# A nanobody against the acidic stretch of a protein adenylyltransferase

## The starting interface

The target is a protein adenylyltransferase from the archaeon Methanocorpusculum, possibly one domain of it. The binder is a nanobody, a single antibody domain that usually reaches its target through three loops, CDR1, CDR2 and CDR3. Every structure here is a computed model, and every verdict on binding is a prediction drawn from the score of a modelled interface, not a measurement.

Target sequence: MRDHVLSLLAEHIQEIRTRFGIDTLQLFGSVSRGEDTPLSDIDLLYTFQPGALSLEHVAGLEDYLEDLFERRVDLVSRKWINPYFRDTVLREAISV

Starting nanobody: QVQLQESGGGLVQAGGSLRLSCAASGRTFIIRRAGWFRQAPGTEREFVAAIRWKGDSLYYADSVKGRFTISIDKAKNTVYLQMNSLKPEDTAVYYCAANIRALGSPLSLYWGQGTQVTVSS

The predicted pose of the binder on its target:
Amino acid sequence: MRDHVLSLLAEHIQEIRTRFGIDTLQLFGSVSRGEDTPLSDIDLLYTFQPGALSLEHVAGLEDYLEDLFERRVDLVSRKWINPYFRDTVLREAISV
Amino acid sequence: QVQLQESGGGLVQAGGSLRLSCAASGRTFIIRRAGWFRQAPGTEREFVAAIRWKGDSLYYADSVKGRFTISIDKAKNTVYLQMNSLKPEDTAVYYCAANIRALGSPLSLYWGQGTQVTVSS
């Protein structure tokens, strides 16, 4: 399932960057560890291109990805990772 | 607001068959994916089977491949699990789960209450 998730993200990454002002996107959580099911949430870290920060971009990206994967997508700003979990999250993160 | 209701559980001898049903009901909603999980006493809930609501993608745990079949009836908002060649190891509470977008809510994972399946030797 991880390889399928990464493949779909890679297929769409240019549209994601262009439409939503995204600079980087990384997969983490249960999918990145291979511990997910077909119904599991998908956890992603994002950063914005310079000057592209927007709540509308985040909301639009969330809708786009939920349509793509047909399951909840949890978007977390890489800048605002909970410090308690930061090292674990970044260690398991996989760049798209 | 959206509820999942399982039915069809019971007691069956090893080698037997059961068919589980799970109906979704409530106000305006769209089902994207649905599936079945199970939990035996003292264990974590485990994945059994899943299906995309389009009907074109089916997923099975290795332990049930070739014995269990997942299917849907879109008109009834119902997902089924046909369980054949049942083994005592299949004894568990079976839970329906679905990725649902309900009116006014984000796409979320909903769970049923569970139905007991007991396979006797």
């Amino acid at each position: 399932m991880r390889d399928h998730v990464l493949s779909l993200l890679a297929e769409h990454i240019q549209e994601i960057r262009t439409r939503f002002g995204i600079d980087t996107l990384q997969l983490f959580g249960s999918v990145s560890r291979g511990e997910d099911t077909p119904l599991s949430d998908i956890d992603l870290l994002y950063t914005f291109q310079p000057g592209a920060l927007s709540l509308e971009h985040v909301a639009g990206l969330e809708d786009y990805l939920e349509d793509l994967f047909e399951r909840r997508v949890d978007l977390v700003s890489r800048k605002w990772i909970n410090p308690y979990f930061r090292d674990t999250v970044l260690r398991e993160a996989i760049s798209v | 607001q959206v509820q999942l209701q399982e039915s069809g559980g019971g007691l069956v001898q090893a080698g037997g068959s059961l068919r589980l049903s799970c109906a979704a009901s409530g106000r305006t909603f769209i089902i994207r994916r649905a599936g079945w999980f199970r939990q035996a006493p003292g264990t974590e809930r485990e994945f059994v089977a899943a299906i995309r609501w389009k009907g074109d993608s089916l997923y099975y745990a290795d332990s049930v491949k070739g014995r269990f079949t997942i299917s849907i009836d879109k008109a009834k908002n119902t997902v089924y699990l046909q369980m054949n060649s049942l083994k005592p190891e299949d004894t568990a509470v079976y839970y329906c789960a679905a990725n649902i977008r309900a009116l006014g809510s984000p796409l979320s994972l909903y769970w049923g209450q569970g139905t007991q399946v007991t396979v006797s030797s």

Residues are numbered sequentially along each chain, not by an antibody scheme.

The nanobody sits across two neighboring features of the target. One is a greasy loop, Thr37, Pro38 and Leu39. The nanobody covers it with Phe37 and Phe47 from its framework, Ala50 and Tyr59 from CDR2, and Asn99 and Leu109 from CDR3. The other is a charged stretch running from Glu66 through Asp67 and Glu70 to Arg71. Here the nanobody brings four arginines: Arg32 and Arg33 in CDR1, Arg52 in CDR2 and Arg101 in CDR3. Leu107 in CDR3 lies against Glu66, Glu70 and Arg71. This design is the first reference, and each step below is compared with the best design so far.

## The arginines of CDR1 and CDR2

Step 1 changes Arg33 to Ser in CDR1, with Gly55 to Ser and Asp56 to Glu in CDR2. The variant is a poorer predicted binder, so the reference stays. Arg33 had a salt bridge with the target's Glu70, side-chain hydrogen bonds to the backbone of Pro38 and Phe69, and contact with Leu39, though it also sat near the like-charged Arg71. Positions 55 and 56 touched nothing. The model finds no reliable placement for the variant. Losing Arg33's contacts may contribute, but three changes came together.

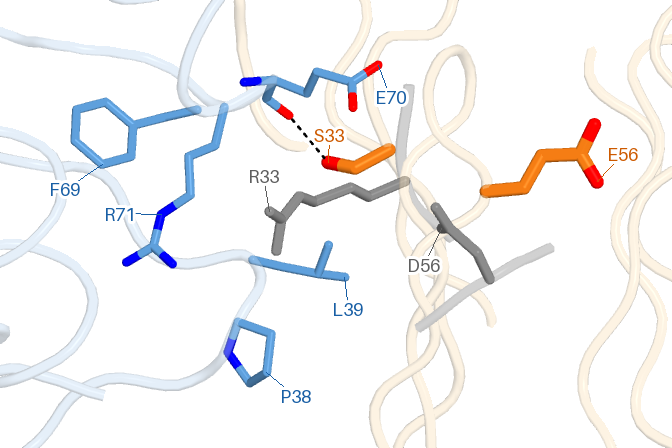
Arg33 to Ser and Asp56 to Glu, with the old side chains in gray, the new ones in orange and target residues including Leu39, Glu70 and Arg71 in blue. Dashes in these pictures mark polar contacts in a single prediction; a bond that most other predictions lack is treated as absent in the text.

Step 2 changes Arg32 to Tyr, Arg52 to Leu and Gly55 to Ser. By the score it is far inferior, and the reference is kept. Arg32 had salt bridges with the target's Asp67 and Glu70, and Arg52 had one with Glu70. Neither Tyr nor Leu carries a charge to replace them, which may matter here, although the variant has no dependable pose to confirm it.

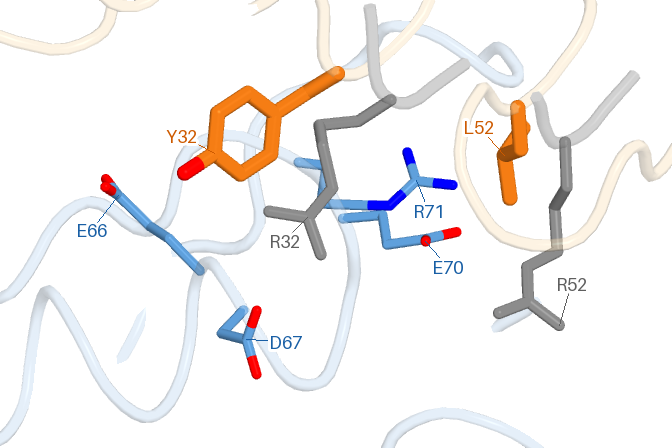
Arg32 to Tyr and Arg52 to Leu, near the target's Glu66, Asp67, Glu70 and Arg71.

## CDR3, CDR1 and the Leu39 patch

Step 3 moves to CDR3, with Ser105 to Gly and Ser108 to Tyr. The modelled interaction gets much weaker, and the reference is unchanged. Neither serine had a lasting contact with the target, and the variant's pose is too uncertain to read. The contacts do not explain this result.

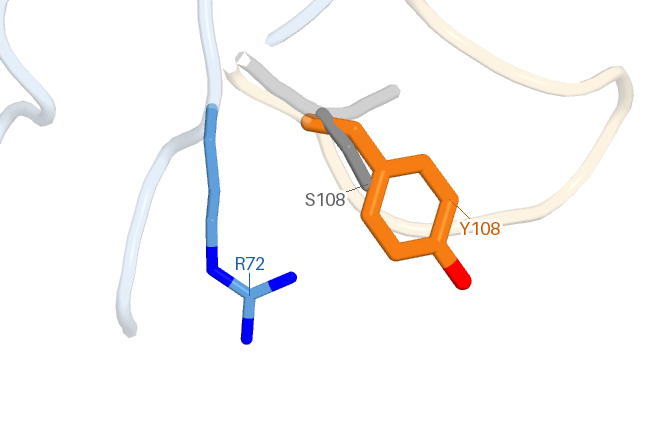
Ser108 to Tyr, laid onto the earlier design's pose, near the target's Arg72.

Step 4 pairs Arg32 to Tyr with Arg33 to Ser. It is computed to be highly unfavorable, so the reference holds. In the reference these neighbors both form salt bridges with Glu70, and Arg32 also reaches Asp67. With Arg52 still in place, the pair yields no trustworthy pose. Removing two positive charges beside acidic residues is a possible reason, not a demonstrated one.

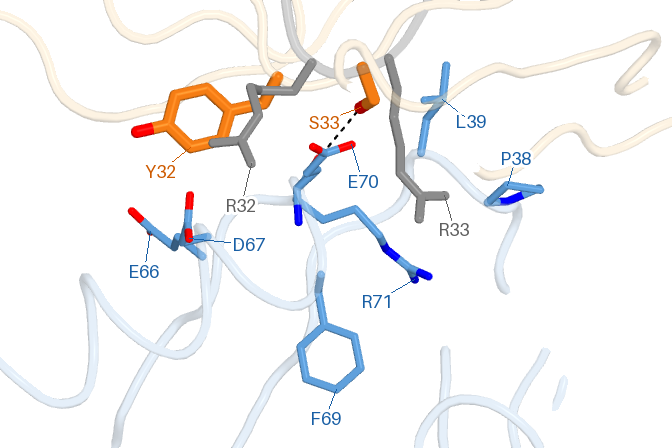
Arg33 to Ser and Arg32 to Tyr, near target residues including Leu39, Asp67 and Glu70.

Step 5 changes Ala34 to Tyr in CDR1 and Leu109 to Thr in CDR3. The result is a far poorer predicted binder, and the reference remains. Both positions face the target's Leu39: Ala34 only just reaches it, while Leu109 rests firmly against it. The model cannot place the variant with confidence. A bulky ring at one position and a more polar side chain at the other could each disturb this greasy contact, and the step does not separate them.

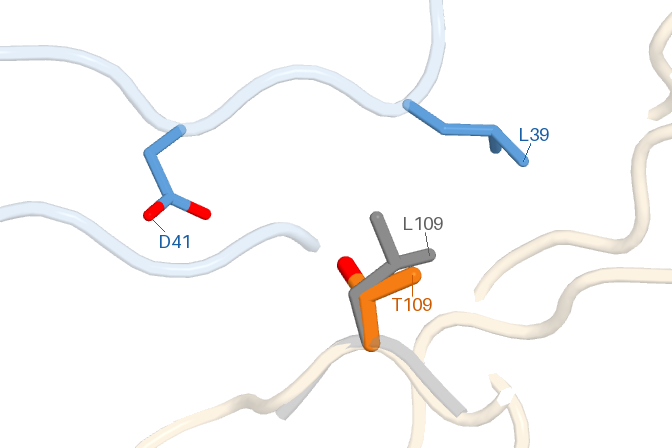
Leu109 to Thr, laid onto the earlier design's pose, near the target's Leu39 and Asp41.

## Around Glu70

Step 6 changes Arg33 to Ser, Arg52 to Gly and Gly55 to Ser. The modelled interaction gets stronger, and this variant becomes the new reference. The arginine salt bridges with Glu70 are gone, including Arg32's, though Arg32 keeps its bridge to Asp67. In their place, the side chain of Ser33 hydrogen-bonds to Glu70's backbone, Ser55 bonds to Glu70 through both its backbone and its side chain, and the backbones of Trp53 and Lys54 bond there too. Ala50 shifts from Pro38 to Leu39, and Asn99 no longer rests against Leu39. The smaller side chains at 33 and 52 may let CDR2 come closer to Glu70. The three changes earn this together. Step 1 shared two of them, but had Glu56 and kept Arg52.

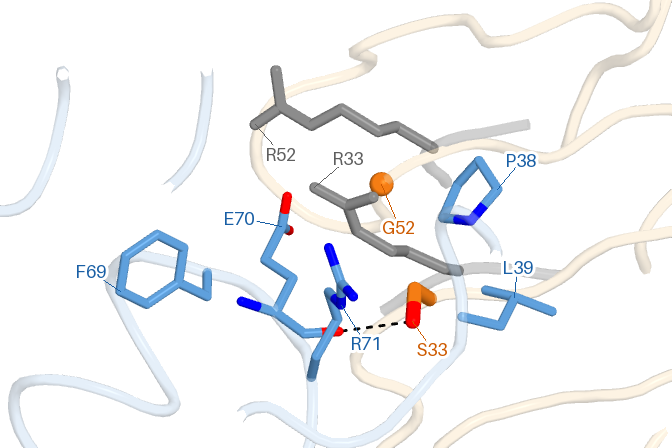
Arg33 to Ser and Arg52 to Gly, near target residues including Leu39, Phe69 and Glu70.

Step 7 changes Arg32 to Tyr, Asp56 to Glu and Ser105 to Gly. By the score it is far inferior to the new reference, which stays. Arg32 had its salt bridge with Asp67 and lay against Glu70; the other two positions had no lasting contact. No reliable pose emerges. The lost salt bridge is the only visible cost, and it cannot be shown to be the cause.

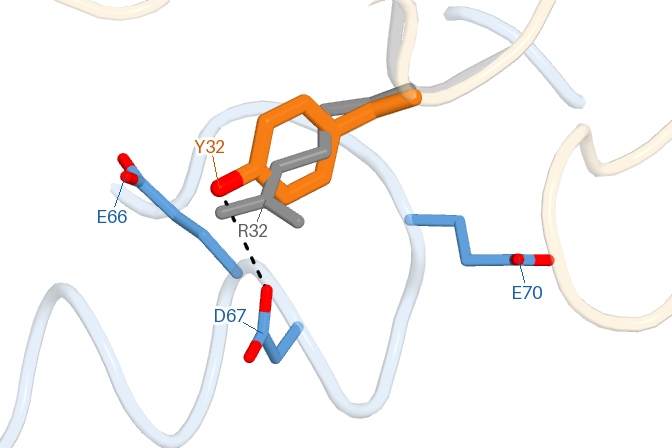
Arg32 to Tyr, near the target's Glu66, Asp67 and Glu70.

Step 8 combines Ser57 to Ile in CDR2 with Ser108 to Tyr in CDR3. This is computed to be strongly unfavorable, and the reference is retained. Neither serine touched the target, and the variant cannot be placed with confidence, so the contacts offer no explanation.

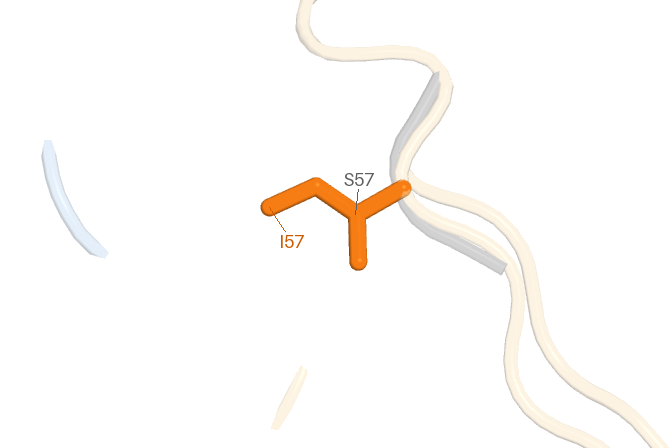
Ser57 to Ile, laid onto the earlier design's pose, with no target residue close enough to be drawn.

## From Pro38 to Arg72

Step 9 changes Trp53 to Asn, Tyr59 to Ile and Leu107 to Asn. The modelled interaction becomes much weaker, and the reference stands. Trp53 gave a backbone hydrogen bond to Glu70, Tyr59 covered the target's Met1 and Pro38, and Leu107 lay against Glu66, Arg71 and Arg72 while its backbone bonded to Arg72. The variant has no settled pose. Trading greasy Leu107 for polar Asn may cost contact, but any of the three could be responsible.

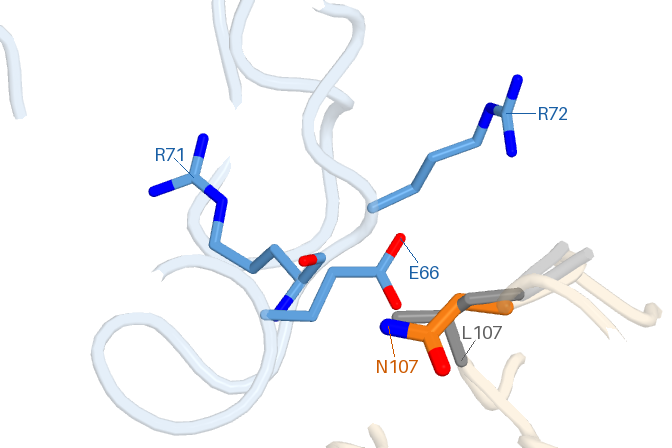
Leu107 to Asn, laid onto the earlier design's pose, near the target's Glu66, Arg71 and Arg72.

Step 10 applies Ser105 to Gly and Ser108 to Tyr to the current reference. The prediction is essentially level, so the reference is not replaced. Gly105 touches nothing, as Ser105 did before it. Tyr108 now lies against the target's Arg72, a new contact that brings no clear predicted gain. The same pair fared far worse in step 3, so its effect seems to depend on the rest of the interface.

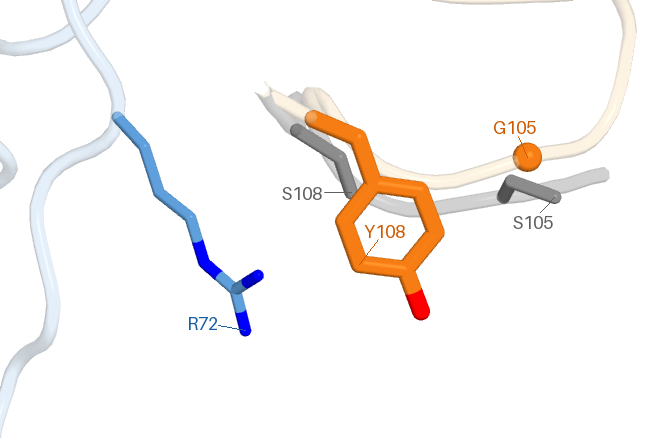
Ser108 to Tyr and Ser105 to Gly, near the target's Arg72.

Step 11 changes Gly52 to Gln and Arg101 to Tyr. It is a far poorer predicted binder, and the reference is kept. Gln52 does gain contacts: its side chain hydrogen-bonds to Phe69's backbone and rests on Glu70. Ala50 also touches Pro38 again. But Trp53 loses its backbone bond to Glu70, and Tyr101 has only a hydrogen bond to Glu66 where Arg101 had a salt bridge. Losing that positive charge is a likely part of the cost.

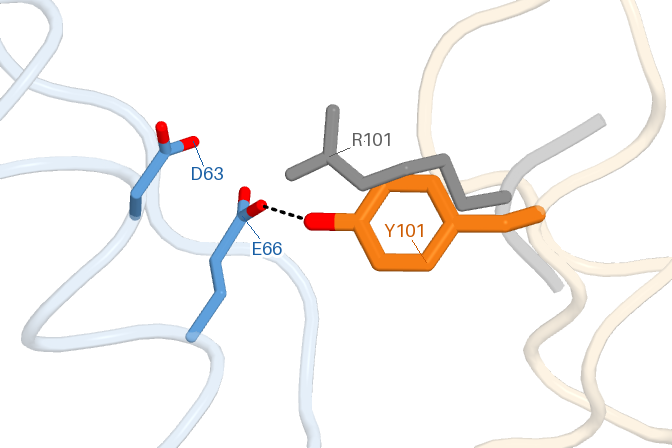
Arg101 to Tyr, near the target's Asp63 and Glu66.

Step 12 stays in CDR2, with Lys54 to Arg, Ser55 to Tyr and Tyr59 to Phe. By the score the variant is far inferior, and the reference remains. Arg54 preserves Lys54's salt bridge with Asp67 and its backbone bond to Glu70. Phe59 still covers Met1 and Pro38 and adds His4. Tyr55, however, lies against Glu70 without either of Ser55's hydrogen bonds. That loss is the clearest candidate, though the changes were not tested apart.

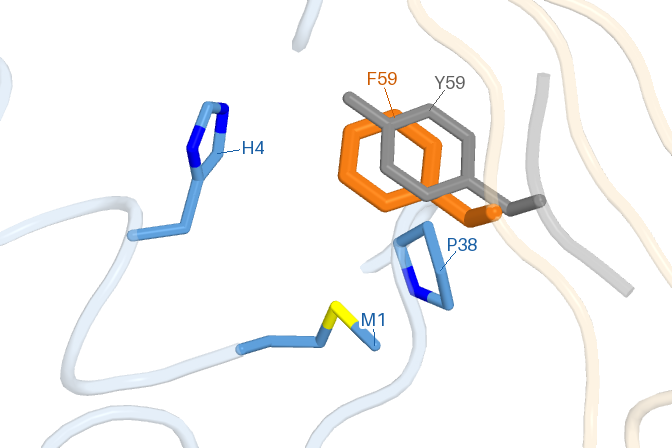
Tyr59 to Phe, near the target's Met1, His4 and Pro38.

Step 13 works in CDR3, with Ala97 to Ile, Leu107 to Arg and Leu109 to Ile. The modelled interaction gets weaker, and the reference does not change. Ile97 gains contact with Leu39, but Ile109 only grazes it. Arg107 loses almost all of Leu107's contacts, perhaps because its positive charge faces the target's Arg71 and Arg72. Elsewhere, Arg32 swaps its salt bridge from Asp67 to Glu66, while Phe37 and Phe47 each lose part of their hold on the greasy loop.

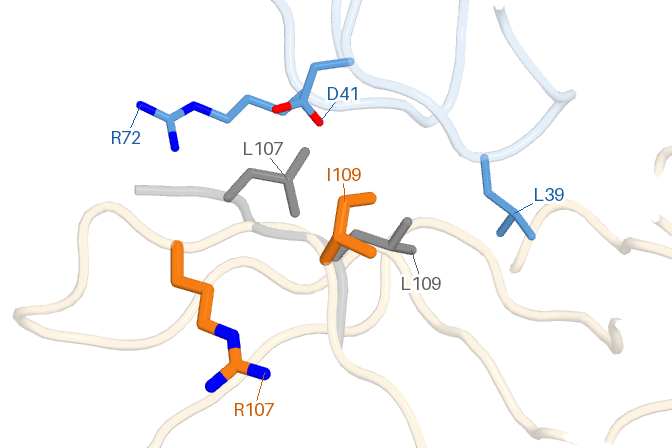
Leu107 to Arg and Leu109 to Ile, with the old binder laid onto the new pose, near the target's Leu39, Asp41 and Arg72.

## CDR1 and its neighbors

Step 14 changes Ser33 to Asp, Tyr59 to Arg and Leu107 to Ile. This is computed to be highly unfavorable, leaving the reference in place. No confident placement survives. Ser33 had been bonded to Glu70's backbone and resting on that residue, so a negative Asp there probably meets like charge. Tyr59 and Leu107 also had contacts to lose, and the blame cannot be divided.

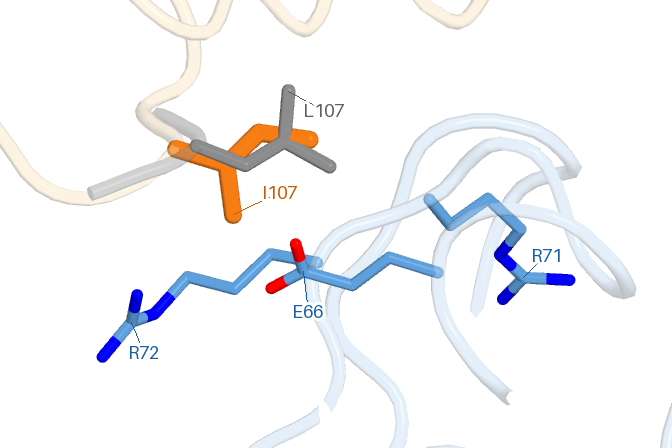
Leu107 to Ile, laid onto the earlier design's pose, near the target's Glu66, Arg71 and Arg72.

Step 15 changes Ser33 to Thr, Tyr59 to His and Arg101 to Ser. The variant is a much poorer predicted binder, and the reference holds. Its pose is unreliable. Ser101 cannot form the salt bridge that Arg101 made with Glu66, which is a plausible contributor alongside the changes at 33 and 59.

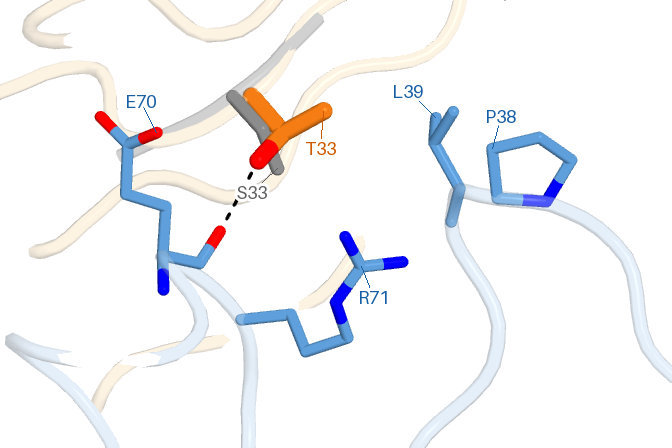
Ser33 to Thr, near the target's Pro38, Leu39, Glu70 and Arg71.

Step 16 changes Arg32 to Ser and Gly35 to Ser, both in CDR1. The modelled interaction gets far weaker, so the reference stays. Arg32 paired with Asp67 and lay against Glu70, while Gly35 came only marginally near Leu39. The model does not settle on a pose. Ser32 has neither the charge nor the size to replace Arg32, which probably counts against it.

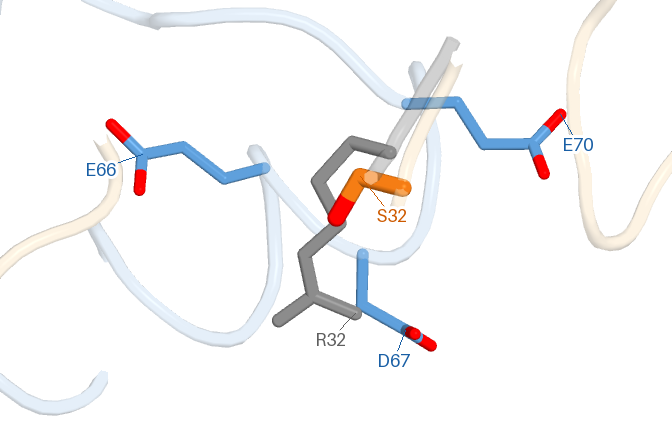
Arg32 to Ser, near the target's Glu66, Asp67 and Glu70.

Step 17 changes Gly52 to Leu and Lys54 to Arg. By the score it is far inferior, and the reference is retained. Arg54 actually adds contacts with Asp67 and Glu70, and Ala50 reaches Pro38. Leu52 makes only glancing contacts, while Trp53 and Ser55 lose their backbone bonds to Glu70. The added bulk at 52 may push this part of CDR2 out of place.

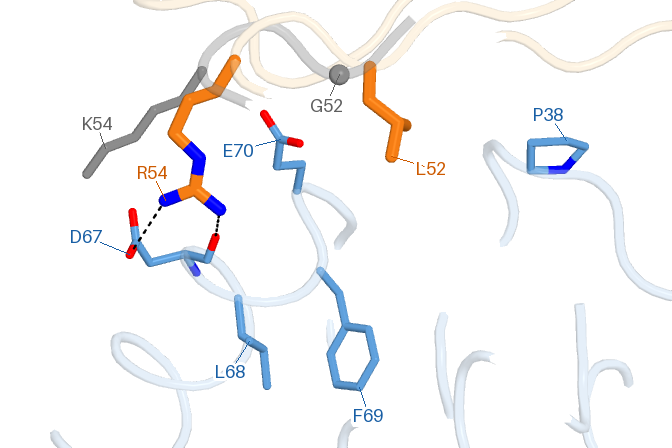
Lys54 to Arg and Gly52 to Leu, near target residues including Pro38, Asp67 and Glu70.

Step 18 changes Arg32 to Tyr and Ser108 to Tyr. The variant is a better predicted binder and becomes the new reference. Tyr32 gives up the salt bridge with Asp67 but lies against both Glu66 and Glu70, whereas Tyr108 has no lasting contact. The broad aromatic ring may make up for the lost charge. Tyr32 is the likelier contributor, but the two changes were not separated.

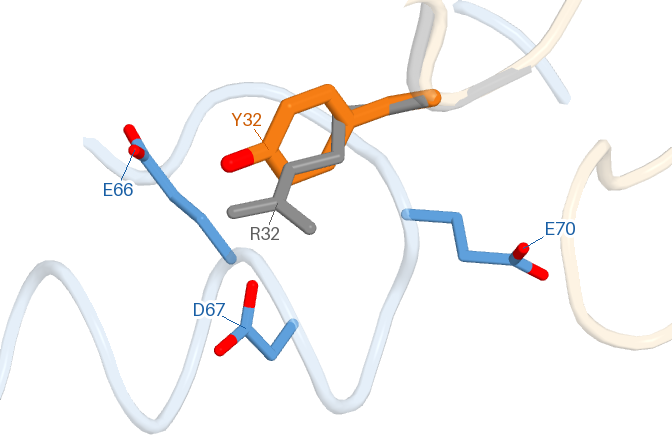
Arg32 to Tyr, near the target's Glu66, Asp67 and Glu70.

Step 19 changes Tyr32 to Arg, Ser55 to Asn and Asn99 to Leu. It is computed to be far less favorable, and the reference stays. Tyr32's contacts, Ser55's two bonds to Glu70 and the bond from Asn99's side chain to Leu39's backbone are all put at risk, and no dependable pose replaces them. Leu99 cannot make that last bond with its side chain, one likely cost among three changes.

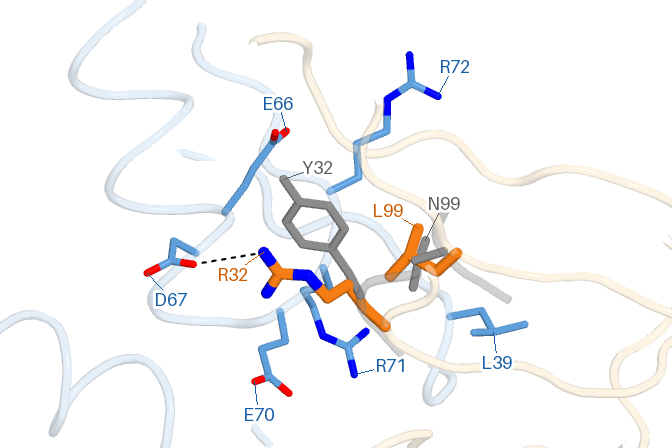
Tyr32 to Arg and Asn99 to Leu, near target residues including Leu39, Glu66 and Glu70.

## The finished complex

The best design is the one from step 18. It differs from the start by Tyr32, Ser33, Gly52, Ser55 and Tyr108, and is predicted to bind far better.

Final nanobody: QVQLQESGGGLVQAGGSLRLSCAASGRTFIIYSAGWFRQAPGTEREFVAAIGWKSDSLYYADSVKGRFTISIDKAKNTVYLQMNSLKPEDTAVYYCAANIRALGSPLYLYWGQGTQVTVSS

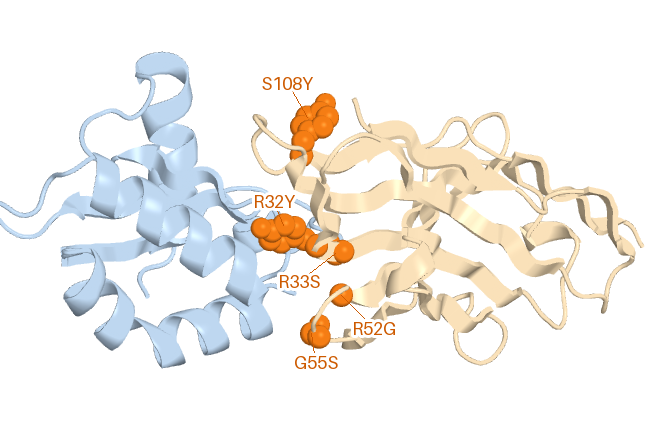
The whole final complex, with the target in pale blue, the nanobody in pale orange and the side chains that differ from the start as orange spheres.

## What this target wants from a binder

The predictions favor small residues where CDR1 and CDR2 meet the target's Glu70. Ser33, Gly52 and Ser55 leave room for a cluster of hydrogen bonds, several from the nanobody's own backbone. Leu or Gln at 52, Asp or Thr at 33, and Tyr or Asn at 55 all appeared in losing combinations. Ser33 itself lost while Arg52 was still present, so these positions are best designed as a set.

Position 32 favors a broad side chain against Glu66 and Glu70. Tyr32 failed in three earlier combinations, so it too depends on its surroundings, and Ser32 fared badly. At position 101, the predictions favor a positive charge: Arg101 pairs with Asp63 and Glu66 in the final model, and both uncharged replacements came with large losses.

The greasy loop calls for matching side chains. Phe37, Phe47 and Ala50 cover it throughout, Leu109 does better than Thr or Ile in the combinations tried, and Asn99 adds a bond to Leu39's backbone. Tyr59 covers Met1 and Pro38, and none of its four replacements came with a gain. Near Arg71 and Arg72, Leu107 looks preferable to Arg, Asn or Ile.

Contact alone is a poor guide. Arg54 kept or added contacts in two variants that still scored far worse. What the predictions favor avoiding is bulk at 52, negative charge beside Glu70, positive charge beside Arg72, and any change that costs CDR2 its bonds to Glu70. Most of these lessons come from changes made together, so they are tendencies to test, not rules.